# Side-chain recognition between a minibinder and human Tiam1

Target, human T-cell lymphoma invasion and metastasis 1 (Tiam1) variant: GSSGSSGEIEICPKVTQSIHIEKSDTAADTYGFSLSSVEEDGIRRLYVNSVKETGLASKKGLKAGDEILEINNRAADALNSSMLKDFLSQPSLGLLVRTYPELEEGVESGPSSG

Starting minibinder, 75 residues: GKNLNVFIIEFRMKKKNGKYKKFKFEMFSEDEEDLLSEEQIKFLKEILKELGVDAEEIELDKLPEKIQEVIKELQ

Here is the predicted structure of the unmutated complex.
């Protein structure tokens, strides 16, 4: 008899990933993504809204919907607009993001019979 | 070289317990053309839906038309 595991699917909660991006690799003057913050009673979260397909951020794996936990080792809650301007103008940028892990295509995403 | 473009929405929402929660939503883009993109609008719509925002608590005529439409749809 043979045995094999099959069909372990699904599931994953988000994972944390570090991303480092350098503008100095090109003549680009942007990292190629946009972000939004939501602040609720002094607690602030940052999110990636869009990532240009041909931009530096996309090449490094940043995806729309990622939550930005830290920029340059500073927690999102400690960042203000002035710091964001400064960090995004610099030639390099370190991000810590919470993102969905890559899943195998075709495992589960459409309707399935109950 | 361009400056970071920022769009800010601040509002209050009355919770079930009678208290107000304050919210601030900021959108940032290095290119003005990317501000208020469809992805940013979708994100805003999802957040406003979670917050249960009453359209009358937001000054609609001071917002870009795309945002006004999103807020009206939350009704």
């Amino acid at each position: 008899g043979s045995s094999g595991s099959s069909g372990e699917i699904e599931i994953c909660p988000k994972v944390t990933q570090s991303i480092h991006i350098e503008k100095s690799d090109t003549a680009a003057d942007t990292y190629g993504f946009s972000l939004s913050s939501v602040e609720e009673d002094g607690i602030r979260r940052l999110y990636v809204n869009s990532v240009k397909e041909t931009g530096l951020a996309s090449k490094k794996g940043l995806k729309a919907g990622d939550e930005i936990l830290e920029i340059n080792n500073r927690a999102a809650d400690a960042l203000n607009s002035s710091m964001l301007k400064d960090f995004l103008s610099q030639p390099s940028l370190g991000l810590l993001v919470r993102t969905y892990p890559e899943l195998e295509e075709g495992v589960e995403s459409g309707p399935s019979s109950g | 070289g361009k400056n970071l473009n920022v769009f800010i929405i601040e509002f209050r929402m009355k919770k079930k317990n009678g208290k107000y929660k304050k919210f601030k939503f900021e959108m940032f883009s290095e290119d003005e053309e990317d501000l208020l993109s469809e992805e940013q609008i979708k994100f805003l719509k999802e957040i406003l839906k979670e917050l249960g925002v009453d359209a009358e608590e937001i000054e609609l005529d001071k917002l870009p038309e795309k945002i006004q439409e999103v807020i009206k749809e939350l009704q």

The site centred on a target strand running from Ser34 to Glu40. In the starting model, the binder's second strand paired with it through backbone hydrogen bonds, while its first helix lay against target Ser36, Val38, Tyr47 and Asn49. A target helix contributed Leu84 and Leu88, and the target's Asp41, Arg44 and Lys52 offered charged partners.

All structures and outcomes here were computed, and none was measured. Each mutant was made from, and compared with, the best design up to that point, called the current lead.

## 1. Lys21Tyr and Phe23His

On the binder's second strand, Lys21 formed a salt bridge with target Glu40, and Phe23 grazed target Glu39. Once Lys21Tyr and Phe23His were introduced, predicted binding became weaker. The mutant could not be placed reliably on the target. Loss of the positive charge may have contributed, but the substitutions were not separated.

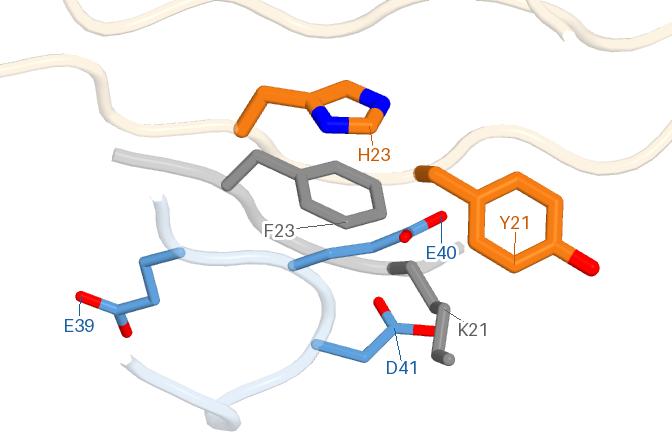
Lys21Tyr and Phe23His near target Glu39, Glu40 and Asp41, with old side chains gray, new ones orange and target residues blue. The close-ups each come from a single predicted structure, whose polar contacts are dashed; some don't hold up in repeat predictions, and the text doesn't count them.

## 2. Glu26Tyr and Glu30Ser

Binder Glu26 hydrogen-bonded to target Ser37 and formed a salt bridge with Arg44, while Glu30, in a binder loop, met target Lys23, Thr30 and Tyr31. Glu26Tyr with Glu30Ser gave a far worse predicted binder. No dependable arrangement emerged, possibly because neither neutral replacement could sustain a salt bridge.

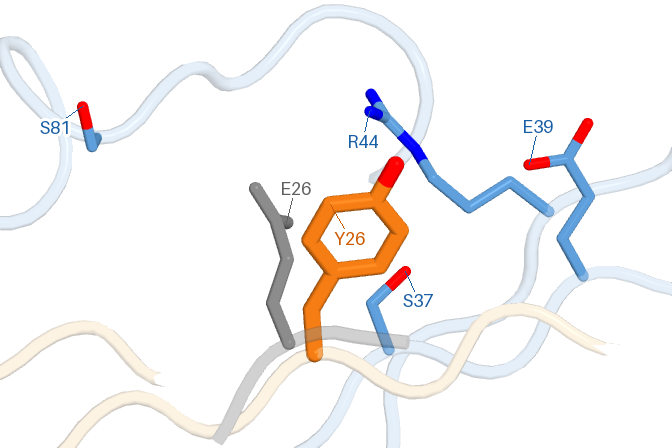
Glu26Tyr beside target Ser37, Glu39, Arg44 and Ser81.

## 3. Leu4Lys and Glu26Ala

Binder Leu4 rested on the target helix at Leu84, Lys85 and Leu88, and Glu26 engaged target Ser37 and Arg44. The Leu4Lys, Glu26Ala mutant behaved as a severely compromised binder in the prediction. Its position was uncertain. Either a charge beside the target's leucines or the missing carboxylate could have been responsible.

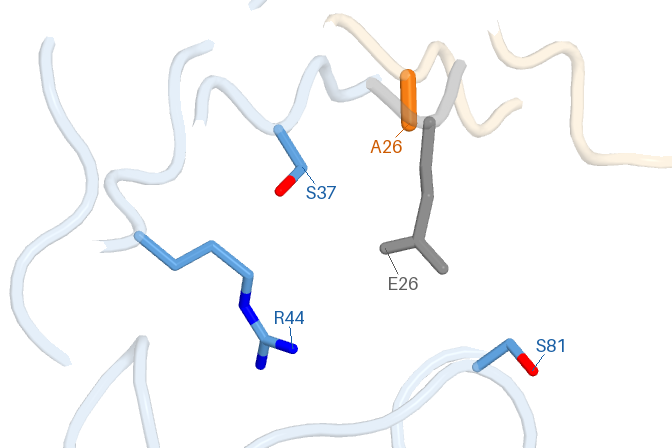
Glu26Ala with target Ser37, Arg44 and Ser81.

## 4. Phe23Leu

Binder Phe23 made only glancing contact with target Glu39. With Phe23Leu, affinity was expected to increase, and this mutant became the current lead. Leucine settled against target Val38 and Glu40, although binder Lys22 lost its backbone pairing with target Asp41. The smaller, branched side chain probably fitted this end of the strand better than a rigid ring.

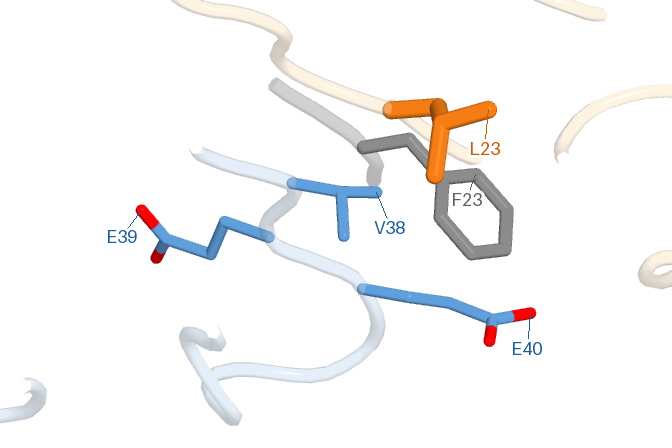
Phe23Leu alongside target Val38, Glu39 and Glu40.

## 5. Glu30Gln and Ile47Lys

Binder Glu30 now touched target Thr30 and Tyr31 and hydrogen-bonded to the backbone of Tyr31 and Gly32. Ile47, on the binder's first helix, touched target Val38. Introducing Glu30Gln and Ile47Lys increased predicted affinity, and both were carried forward in the current lead.

Gln30 stayed against target Thr30 and bonded to the backbone of Leu88. Lys47 kept target Val38 and added Tyr47, plausibly because lysine's long hydrocarbon stem can lie along a ring while its charge stays exposed. This mutant alone could not apportion the gain.

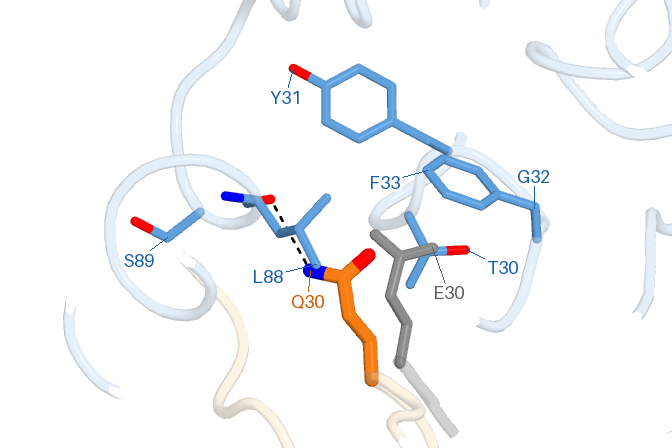
Glu30Gln among target Thr30, Tyr31, Gly32 and Leu88.

## 6. Leu23Phe

In the current lead, Leu23 lay against target Glu40. The reversion Leu23Phe underperformed that lead by a wide predicted margin. The ring touched target Val38 instead, and a hydrogen bond from the backbone of binder Glu26 to target Ser37 disappeared. Leucine had thus been preferred in both backgrounds, suggesting a better match of shape.

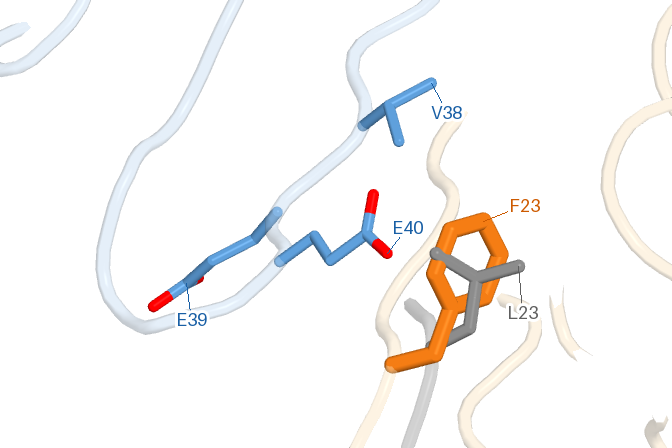
Leu23Phe next to target Val38, Glu39 and Glu40.

## 7. Glu26Ser and Phe28Ser

Binder Glu26 held target Ser37 and Arg44, while Phe28 paired with the backbone of target Leu35 and nestled among Leu35, Ser81 and Leu84. Once both became serine, modelled binding was much weaker. No reliable complex was obtained. Serine was presumably unable to replace either the salt bridge or the ring's hydrophobic surface.

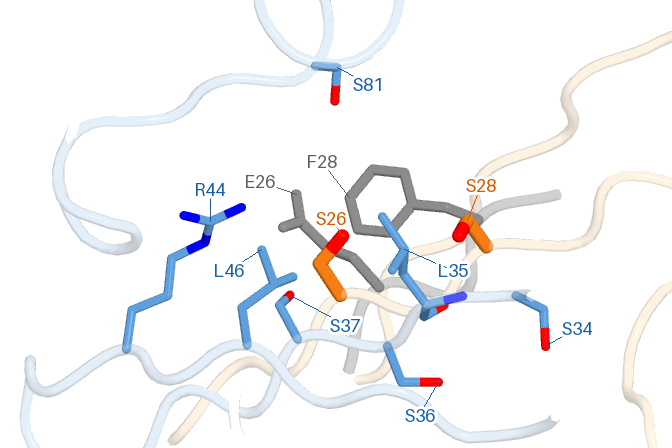
Glu26Ser and Phe28Ser, overlaid on the earlier design's pose, near target Leu35, Ser37, Arg44 and Ser81.

## 8. Gln30Trp

Binder Gln30 touched target Thr30 and bonded to the backbone of Leu88. Gln30Trp brought essentially no change in predicted binding and was not retained. Tryptophan leaned on target Thr30 and Leu88, while binder Asp31 and Asp34 lost their salt bridges to target Lys52. New packing may have offset those losses, or this loop may simply have been tolerant.

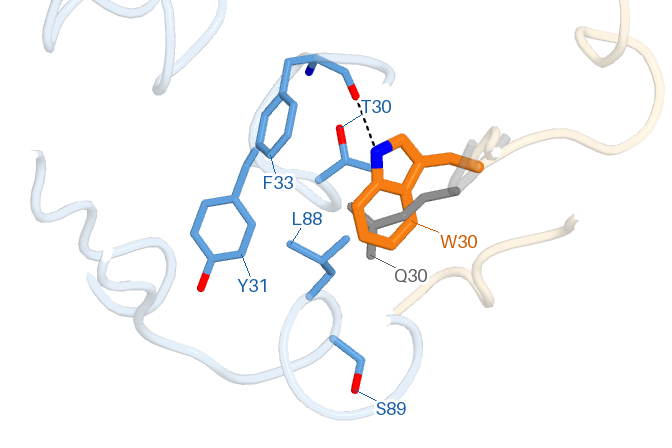
Gln30Trp with target Thr30, Tyr31, Phe33 and Leu88.

## 9. Phe28Trp and Asp34Tyr

Binder Phe28 sat among target Leu35, Ser81 and Leu84, and the binder's loop residue Asp34 paired with target Lys52. The Phe28Trp, Asp34Tyr mutant behaved as a greatly impaired binder in the model. Its contacts could not be trusted, leaving both the larger ring and the lost charge as possible causes.

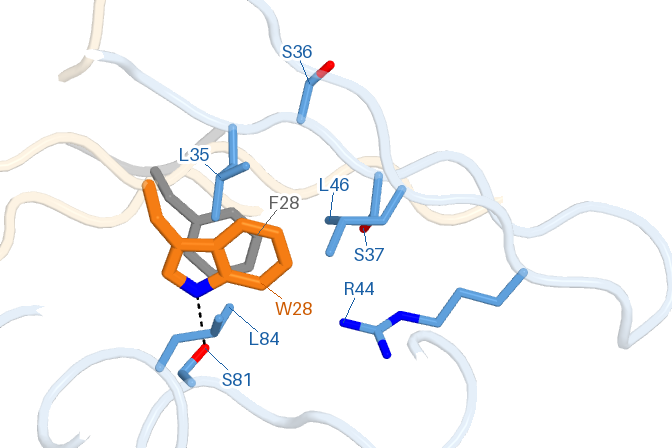
Phe28Trp near target Leu35, Leu46, Ser81 and Leu84.

## 10. Phe28Trp

This mutant changed only binder Phe28, the ring facing target Leu35, Ser81 and Leu84. With Phe28Trp alone, affinity was expected to decrease. Tryptophan kept the backbone pairing and both leucine contacts but lost Ser81, and binder Glu26 lost a backbone hydrogen bond to target Ser37. The patch seemed better sized for phenylalanine. The steeper fall in mutant 9 suggested that Asp34Tyr had added its own cost.

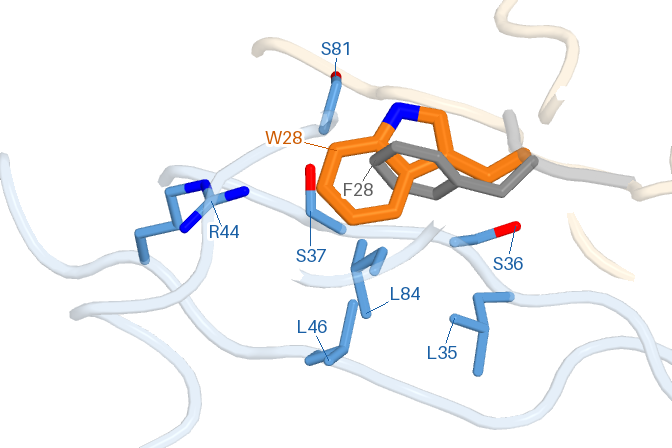
Phe28Trp with target Leu35, Ser37, Ser81 and Leu84.

## 11. Val6Thr and Gln40Thr

Val6, on the binder's first strand, brushed target Ser81, and Gln40, on its first helix, rested on target Asn49. Introducing Val6Thr and Gln40Thr sharply decreased predicted affinity. Thr6 remained marginal and Thr40 added a hydrogen bond to Asn49, while binder Glu26 lost one to target Ser37. These small shifts did not explain so large a decline.

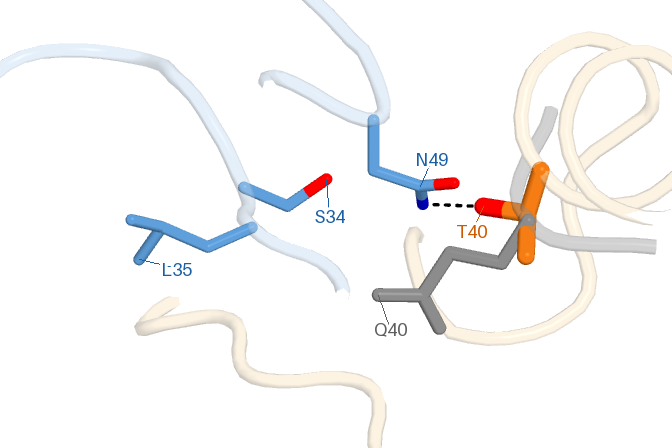
Gln40Thr beside target Ser34, Leu35 and Asn49.

## 12. Lys24His and Gln40Leu

Binder Lys24 paired through its backbone with target Glu39, and binder Gln40 touched target Asn49. The set Lys24His and Gln40Leu was predicted to underperform the current lead greatly. Both contacts survived, but binder Glu26 lost part of its hydrogen bonding to target Ser37. The strand may have shifted, or missed a positive charge near target Glu39, though neither substitution was isolated.

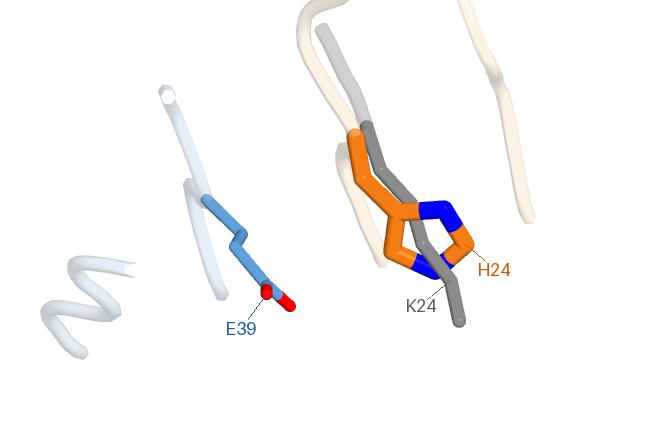
Lys24His opposite target Glu39.

## 13. Lys21Thr and Val70Ile

Binder Lys21 formed salt bridges with target Glu40 and Asp41, whereas Val70, on the second helix, had no lasting target contact. Once Lys21Thr and Val70Ile were introduced, computed binding became far weaker. Thr21 offered only a hydrogen bond to Asp41, Ile70 still lacked a steady partner, and binder Asp34 lost its bridge to target Lys52. Lost charge pairing was a likely cause, although Ile70 might have disturbed the binder's fold.

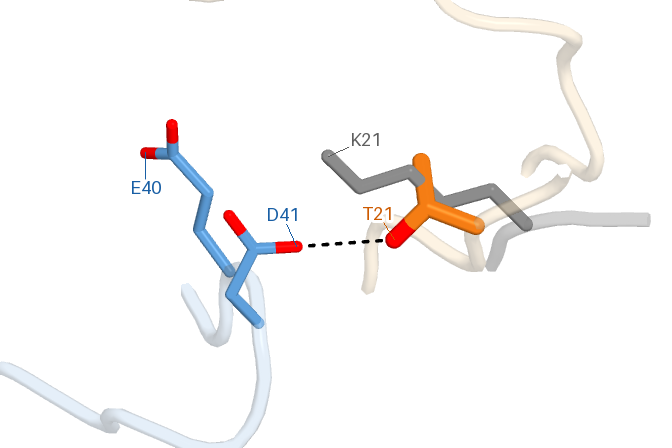
Lys21Thr near target Glu40 and Asp41.

## 14. Lys21Glu

Lys21Glu reversed the binder charge that had paired with target Glu40 and Asp41. The prediction: a worse binder. Glu21 placed its carboxylate close to both acids, and new contacts from the first helix to target Asn49 and Leu35 did not compensate. Attraction had probably given way to repulsion.

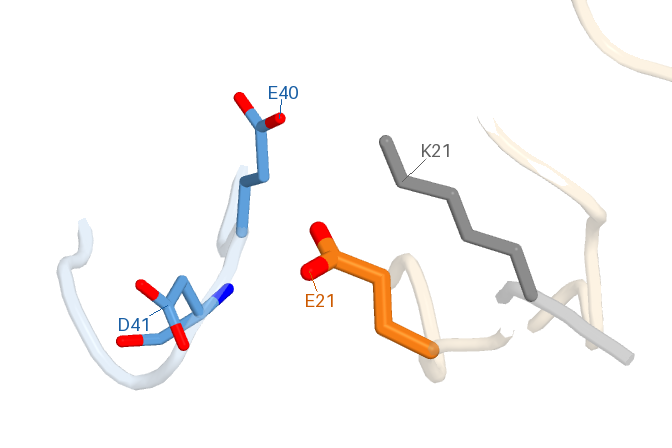
Lys21Glu facing target Glu40 and Asp41.

## 15. Gln30Glu

Binder Gln30, which touched target Thr30 and the backbone of Leu88, was returned to glutamate. The Gln30Glu mutant behaved in the model as roughly equivalent to the current lead, which was kept. Glu30 bonded to the backbone of target Tyr31 and Gly32, and binder Lys47 gained a hydrogen bond to target Tyr47. Because this reversion made little difference, Ile47Lys probably supplied most of the gain in mutant 5.

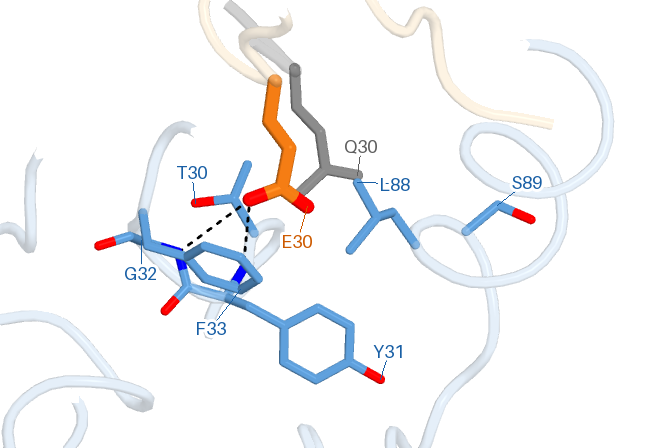
Gln30Glu among target Thr30, Tyr31, Gly32 and Leu88.

## 16. Met27Lys and Phe43Glu

Met27, on the binder's second strand, skimmed target Leu35, Ser36 and Asn49, while Phe43, on its first helix, covered target Ser36, Tyr47 and Asn49. Introducing Met27Lys and Phe43Glu greatly decreased predicted affinity. Lys27 reached Asn49, but Glu43 made no persistent contact, and binder Phe25 moved from target Val38 to Ser36. Charges in place of these nonpolar side chains probably disrupted packing against the target's sheet.

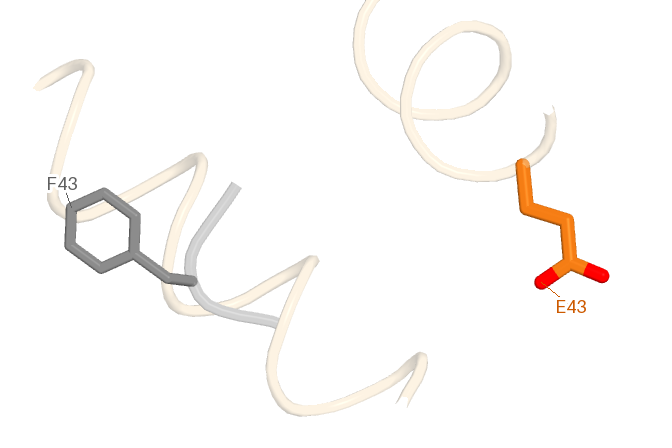
Phe43Glu, with the old binder overlaid on the new pose and no target residue near enough to draw.

## 17. Phe28Gln and Leu51Arg

Binder Phe28 lay among target Leu35, Ser81 and Leu84, and Leu51, on the first helix, just reached target Val38 and Glu40. The set Phe28Gln and Leu51Arg fell far below the current lead in predicted binding. No convincing placement was found. As in mutant 7, a polar residue may have suited the leucine patch poorly, although a second substitution again clouded the cause.

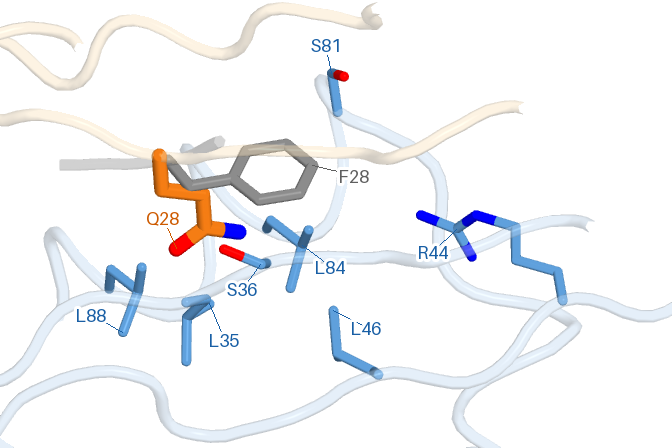
Phe28Gln, overlaid on the earlier design's pose, near target Leu35, Ser81, Leu84 and Leu88.

## 18. Phe25Trp

Phe25, on the binder's second strand, rested on target Val38. With Phe25Trp, affinity was expected to decrease. Tryptophan added contact with target Ser36, but binder Lys21 lost its salt bridge to target Asp41, and binder Glu26 lost a backbone hydrogen bond to target Ser37. The extra bulk may have nudged the strand away from its polar partners.

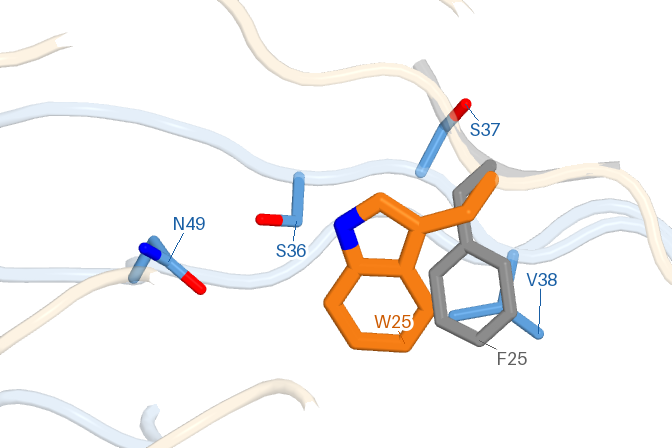
Phe25Trp beside target Ser36, Ser37, Val38 and Asn49.

## The final design and the target's preferences

Mutant 5 was the best design overall. It carried Phe23Leu, Glu30Gln and Ile47Lys and was predicted to bind far better than the starting design, although its interface was modelled with only moderate confidence.

Final sequence: GKNLNVFIIEFRMKKKNGKYKKLKFEMFSQDEEDLLSEEQIKFLKEKLKELGVDAEEIELDKLPEKIQEVIKELQ

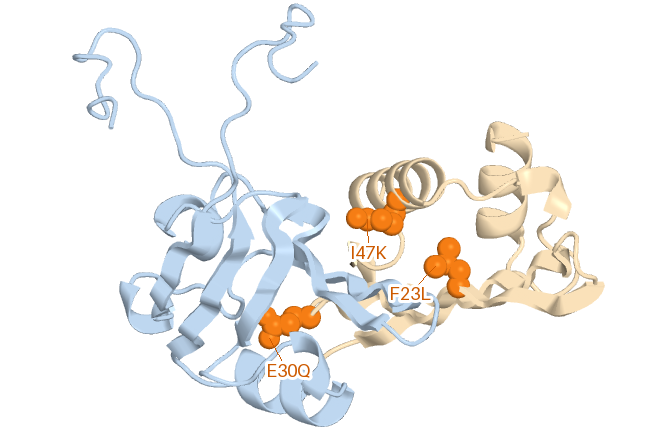
The whole final complex, with the target pale blue, the binder pale orange and side chains that differ from the start as orange spheres.

The predictions favored a binder strand paired with the backbone of target Leu35, Ser37 and Glu39. Along it, they preferred a positive Lys21 beside target Glu40 and Asp41, leucine over phenylalanine at position 23, and phenylalanine over tryptophan at both 25, on target Val38, and 28, on target Leu35 and Leu84. An acidic Glu26 facing target Ser37 and Arg44 also appeared important, although it was never changed alone.

On the binder's first helix, the predictions favored a long Lys47 against target Val38 and Tyr47. Evidence from paired substitutions alone supported keeping the binder's aromatic Phe43, nonpolar Leu4, polar Gln40 and acidic Asp34. Binder position 30 was permissive, accepting glutamate, glutamine or tryptophan.

The changes to avoid were an acid at binder position 21, larger rings along the paired strand and, less certainly, polar or charged replacements for Phe28 and Phe43. An added local contact did not ensure better predicted binding, particularly when the strand's hydrogen bonds or salt bridges were lost with it.